# An antibody Fv against an OmpR family regulator

## The target and its site

The target was a DNA-binding response regulator of the OmpR family from *Salinibacter ruber*, possibly a single domain of the protein.

Target sequence: MNDTQARILLIEGNEVHARATRNCLEKWHDVVLSSSVEEALDRFVPSDFDLLIIDWRLPGESGLSFAHDLQEGLGGEDLPIMMQTSEDRAKYVREAVEAGVDDYVVKPVRCETLRERVALLLEPSPACPQIAL

Starting Fv: VH: EVQLQESGPSLVKPSQTLSLTCSVTGDPINIRLWSWIRKFPGNKLEYMGYIFKGGGTSYHPSLKSRISITRDTSKNQHYLQLSSVTTEDTATYYCANLDFDYWGEGTLVTVSA VL: DIVLTQSPATLSVTPGDSVSLSCRASQSVEDELHWYQQKSHESPRLLIKYASTLESGIPSRFSGSGSGTDFTLSINSVETEDFGMYFCQQTDDFPLTFGGGTKLEIK

Every complex was modelled and every binding outcome predicted, not measured. Binder residues are labelled VH or VL and numbered sequentially along each chain rather than by an antibody scheme; unlabelled residues belong to the target.

The site ran from R89 along a helix bearing K91, V93, R94 and V97, through D102 to the strand residues D103 and Y104, and on to a second helix carrying R117, L120 and L121. VL faced the basic end around R89, while VH covered the valines, strand and second helix. Each trial was compared with the parent sequence, the best design up to that point.

## VH CDR2 and other contact loops

The first trial, VH G54Y + VL D92R, suggested poorer binding in the model. VH G54, in CDR2, had made backbone hydrogen bonds to D102 and R117; tyrosine instead lay against D102 and L121. In VL CDR3, arginine gained backbone bonds to A90 and K91 but replaced a salt bridge to R89 with a like-charge approach, although VL D93 now paired with R89. Either edit could have been responsible, and neither was kept.

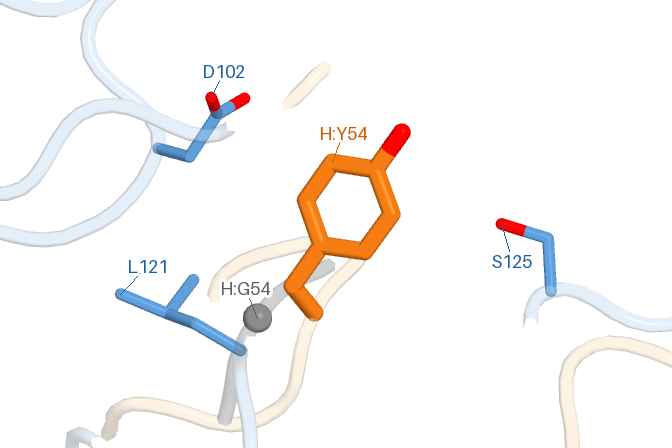
VH G54Y near D102, L121 and S125, with the old binder laid onto the new pose (old side chain gray, new orange, target residues blue). Dashes in these pictures mark polar contacts in a single prediction; the text counts only contacts that most of the models share.

VH G54L alone greatly weakened the predicted interaction. No reliable pose emerged, so no new contacts could be assigned. A branched, nonpolar side chain may have been a poor substitute where glycine had bonded to D102 and R117.

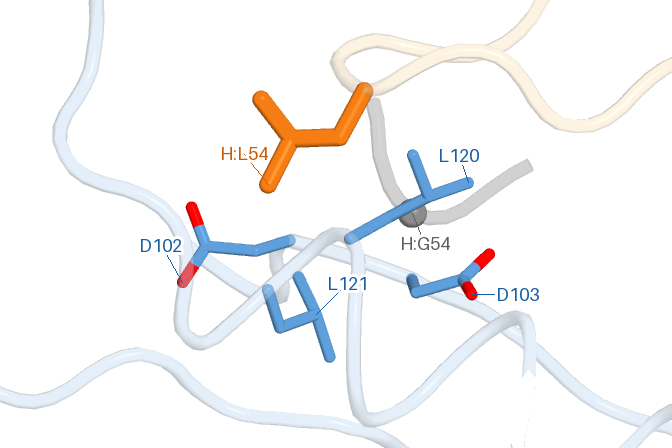
VH G54L beside D102, D103, L120 and L121.

In the VH Y50F variant, the predicted hold was weaker. This CDR2 tyrosine had rested on V93, which phenylalanine scarcely reached. The hydroxyl had made no identified hydrogen bond to the target, so it perhaps helped to position the ring.

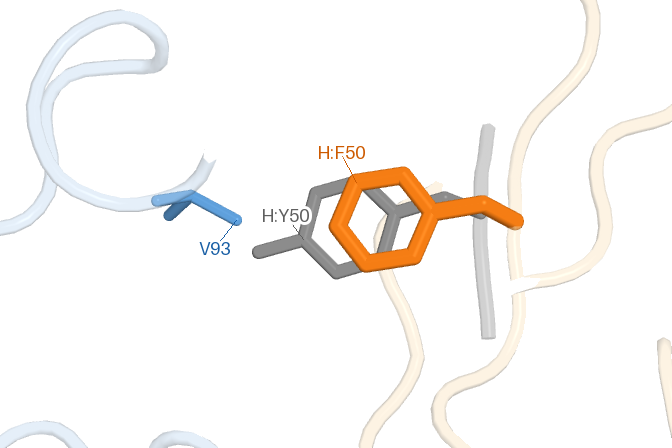
VH Y50F beside V93.

Under VH G54R + G56I, interaction was predicted to be strongly disfavoured. Both glycines had bonded through their backbones, VH G56 to D103. Without a dependable pose, and with two edits at once, the cause remained unresolved.

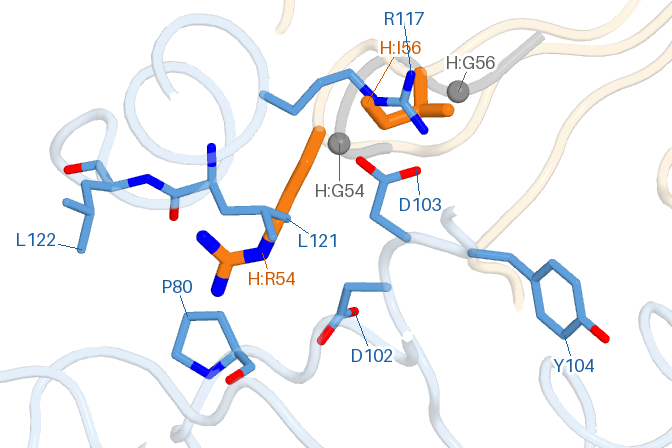
VH G54R + G56I laid onto the parent's pose, near P80, D102, D103, Y104, R117, L121 and L122.

The edit VH G56H left the computed hold neither appreciably tighter nor looser. Histidine preserved the backbone bond to D103, leaned on Y104 and hydrogen-bonded to its backbone. The position could evidently accommodate a polar ring, but the added contacts brought no clear benefit, and glycine stayed.

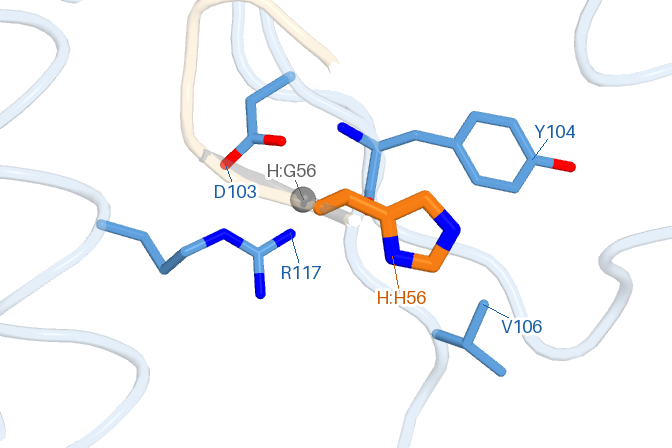
VH G56H among D103, Y104, V106 and R117.

Modelling VH I29L + G55L suggested far poorer binding. VH I29, in CDR1, had no stable target contact, and VH G55 only grazed D103, R117 and L120. The variant could not be placed with confidence. Leucine may have crowded the CDR2 turn, but an effect through CDR1 could not be excluded.

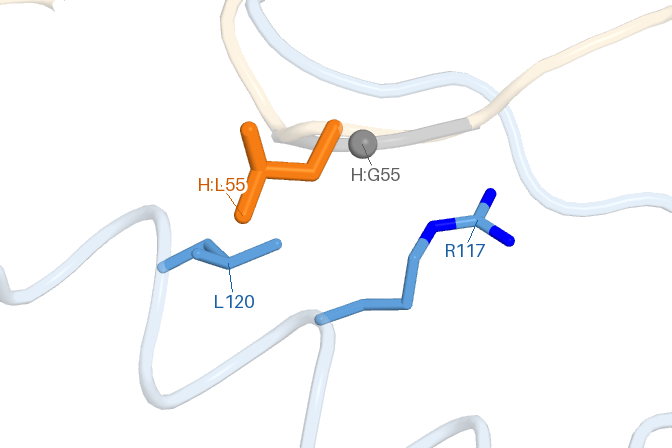
VH G55L laid onto the parent's pose, near R117 and L120.

VH G56F sharply weakened the predicted interaction. The ring settled against V106 and R117, and the backbone bond to D103 disappeared. Since histidine had been tolerated, the likely problem was a nonpolar ring that could neither bond to Y104 nor preserve the alignment with the strand.

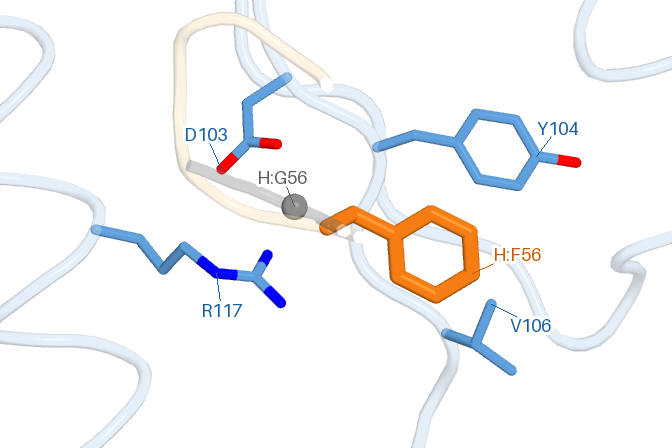
VH G56F among D103, Y104, V106 and R117.

With VH F52A, the modelled hold was much weaker. This CDR2 phenylalanine had spanned V93, V97, D102, D103 and Y104, whereas alanine reached only D103. The VH G56 bond to D103 and the salt bridge from framework VH R71 to E123 also vanished, suggesting that the ring seated the surrounding interface. The starting design remained the parent sequence.

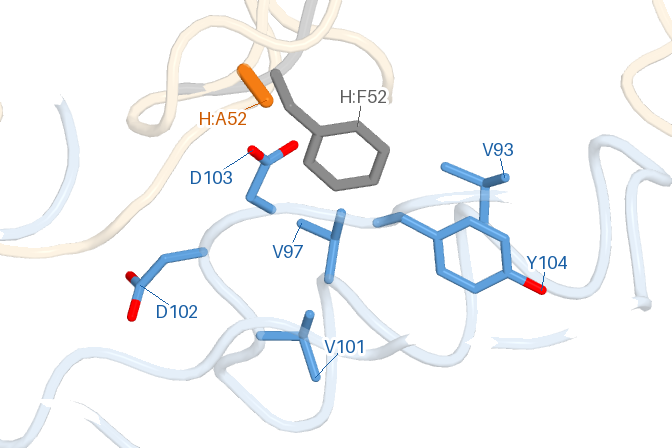
VH F52A facing V93, V97, V101, D102, D103 and Y104.

## The CDR3 loops and the central helix

Under VL D92L, interaction was predicted to be favoured. Leucine gave up the salt bridge to R89 but lay against R89 and K91, whose long aliphatic stems suit a nonpolar neighbour. It also made backbone bonds to A90 and K91, while VL D93 took over the salt bridge. Arginine had formed similar bonds in the first trial, but leucine did so without adding positive charge. The edit entered the parent sequence.

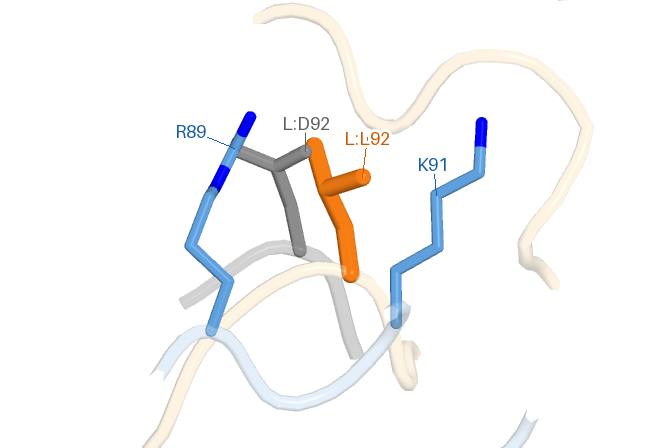
VL D92L beside R89 and K91.

For VH L98D, the predicted hold was tighter. In the parent, this CDR3 leucine touched V93, R94 and V97; aspartate touched only V97. The contacts did not explain the gain, and the new carboxylate showed no salt bridge to R94. The edit was carried forward.

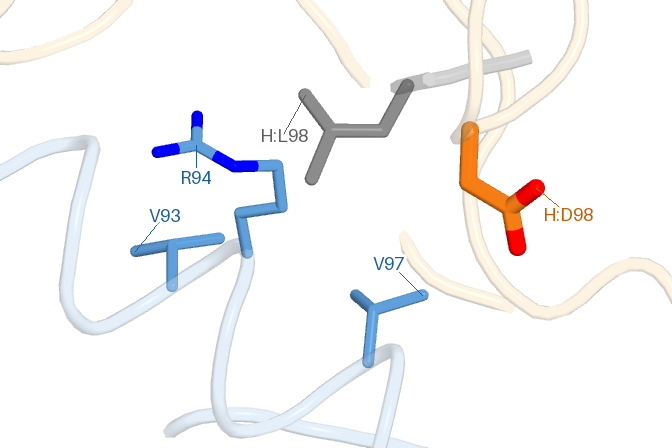
VH L98D near V93, R94 and V97.

Modelling VH F52S + VL Y50F suggested poorer binding. Serine exchanged the ring's broad packing for a hydrogen bond to D103, and the VH G56 bond and VH R71 salt bridge were again lost. In VL CDR2, phenylalanine still touched R94 but lacked the hydroxyl that had bonded to R94 and E98. Both losses plausibly contributed, and the pair was discarded.

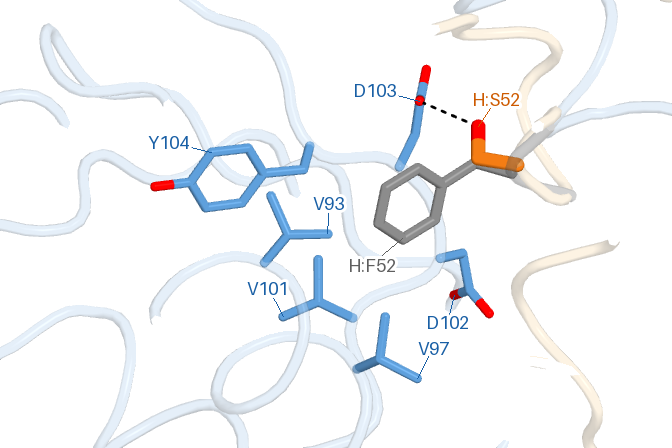
VH F52S facing V93, V97, V101, D102, D103 and Y104.

VH D98N left the predicted interaction essentially alone. Asparagine touched V97 just as aspartate had, implying that a small polar side chain mattered more here than negative charge. Aspartate was retained.

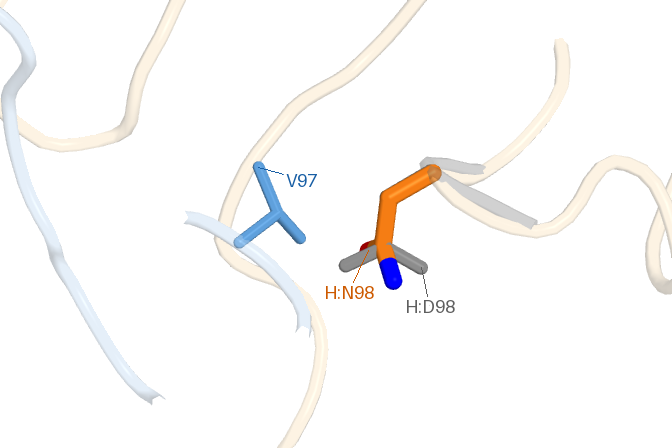
VH D98N beside V97.

In the VL D93N variant, the computed hold was about the same. The CDR3 salt bridge to R89 became a neutral hydrogen bond, apparently an adequate substitute. The parent sequence stood.

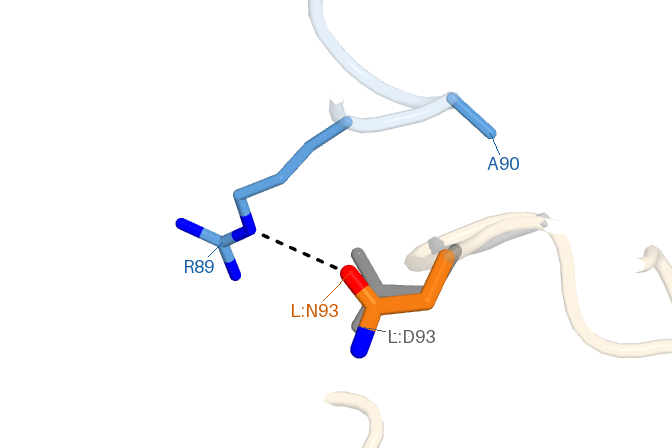
VL D93N near R89 and A90.

## The flanks of the site

Under VH I29S + G54R, interaction was predicted to be favoured. Serine, like isoleucine, made no lasting target contact. Arginine lost glycine's backbone bond to D102 but stretched across P80, D102 and L121, hydrogen-bonding to the backbones of L121 and E123. Its flexible stem and polar tip plausibly suited this helix end better than leucine or tyrosine. VH T57 also gained a backbone bond to R117, and VL E30 a salt bridge to R89, though VH F52 left V93.

Arginine had fared badly alongside VH G56I in an earlier parent, so its value may have depended on context. Neither edit was tested alone, and both were carried forward.

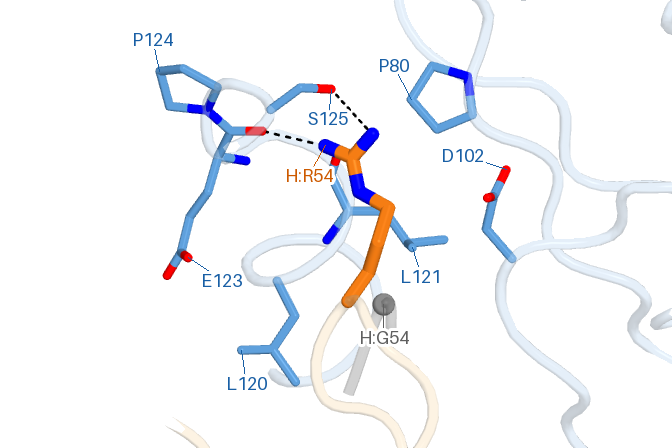
VH G54R among P80, D102, L120, L121, E123, P124 and S125, with the old binder laid onto the new pose.

The edit VL D93W made the predicted hold neither clearly tighter nor looser. Tryptophan replaced the salt bridge by lying against R89, while VL E30 and VL L92 lost their contacts with that arginine. Gains and losses perhaps cancelled, and aspartate stayed.

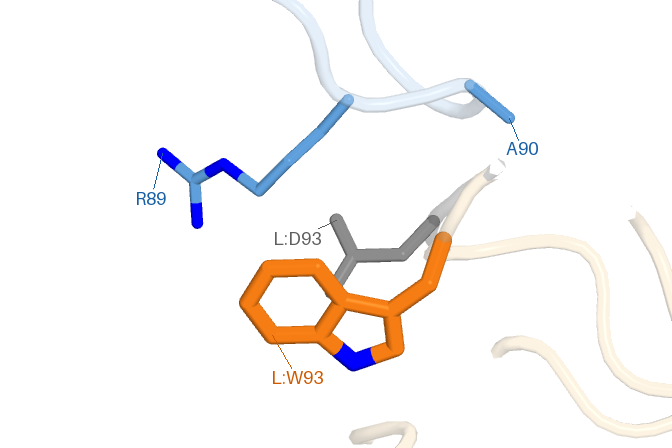
VL D93W near R89 and A90.

## The assembled interface

The best design combined VH I29S + G54R + L98D with VL D92L. It had a confidently modelled interface and was predicted to bind far better than the start.

Final Fv: VH: EVQLQESGPSLVKPSQTLSLTCSVTGDPSNIRLWSWIRKFPGNKLEYMGYIFKRGGTSYHPSLKSRISITRDTSKNQHYLQLSSVTTEDTATYYCANDDFDYWGEGTLVTVSA VL: DIVLTQSPATLSVTPGDSVSLSCRASQSVEDELHWYQQKSHESPRLLIKYASTLESGIPSRFSGSGSGTDFTLSINSVETEDFGMYFCQQTLDFPLTFGGGTKLEIK

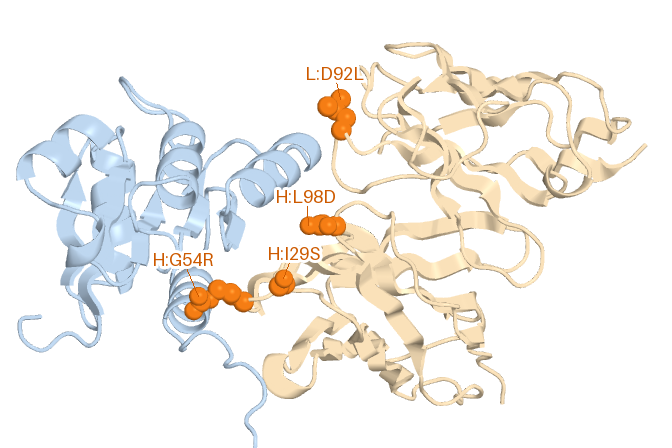
The final complex, with the target pale blue, the binder pale orange and side chains that differ from the start as orange spheres.

## What the target wants

At the centre, the predictions favoured an aromatic ring at VH 52 over V97 and D102–Y104, tyrosine at VH 50 against V93, and a small polar residue at VH 98. Towards L121 and E123, they favoured arginine at VH 54, at least together with serine at VH 29. Glycine remained the safest choice at VH 55, and glycine or histidine suited VH 56.

At the basic end, they favoured leucine at VL 92 against R89 and K91, while VL 93 accepted aspartate, asparagine or tryptophan. The final model also retained salt bridges from VL E30 and E32 to this basic patch, from VH R32 to D102 and from VH R71 to E123, along with the VL Y50 bond to R94, although none was tested in isolation.

The predictions argued against shrinking VH F52, removing the VH Y50 hydroxyl, or placing bulky nonpolar side chains in the VH 54–56 turn.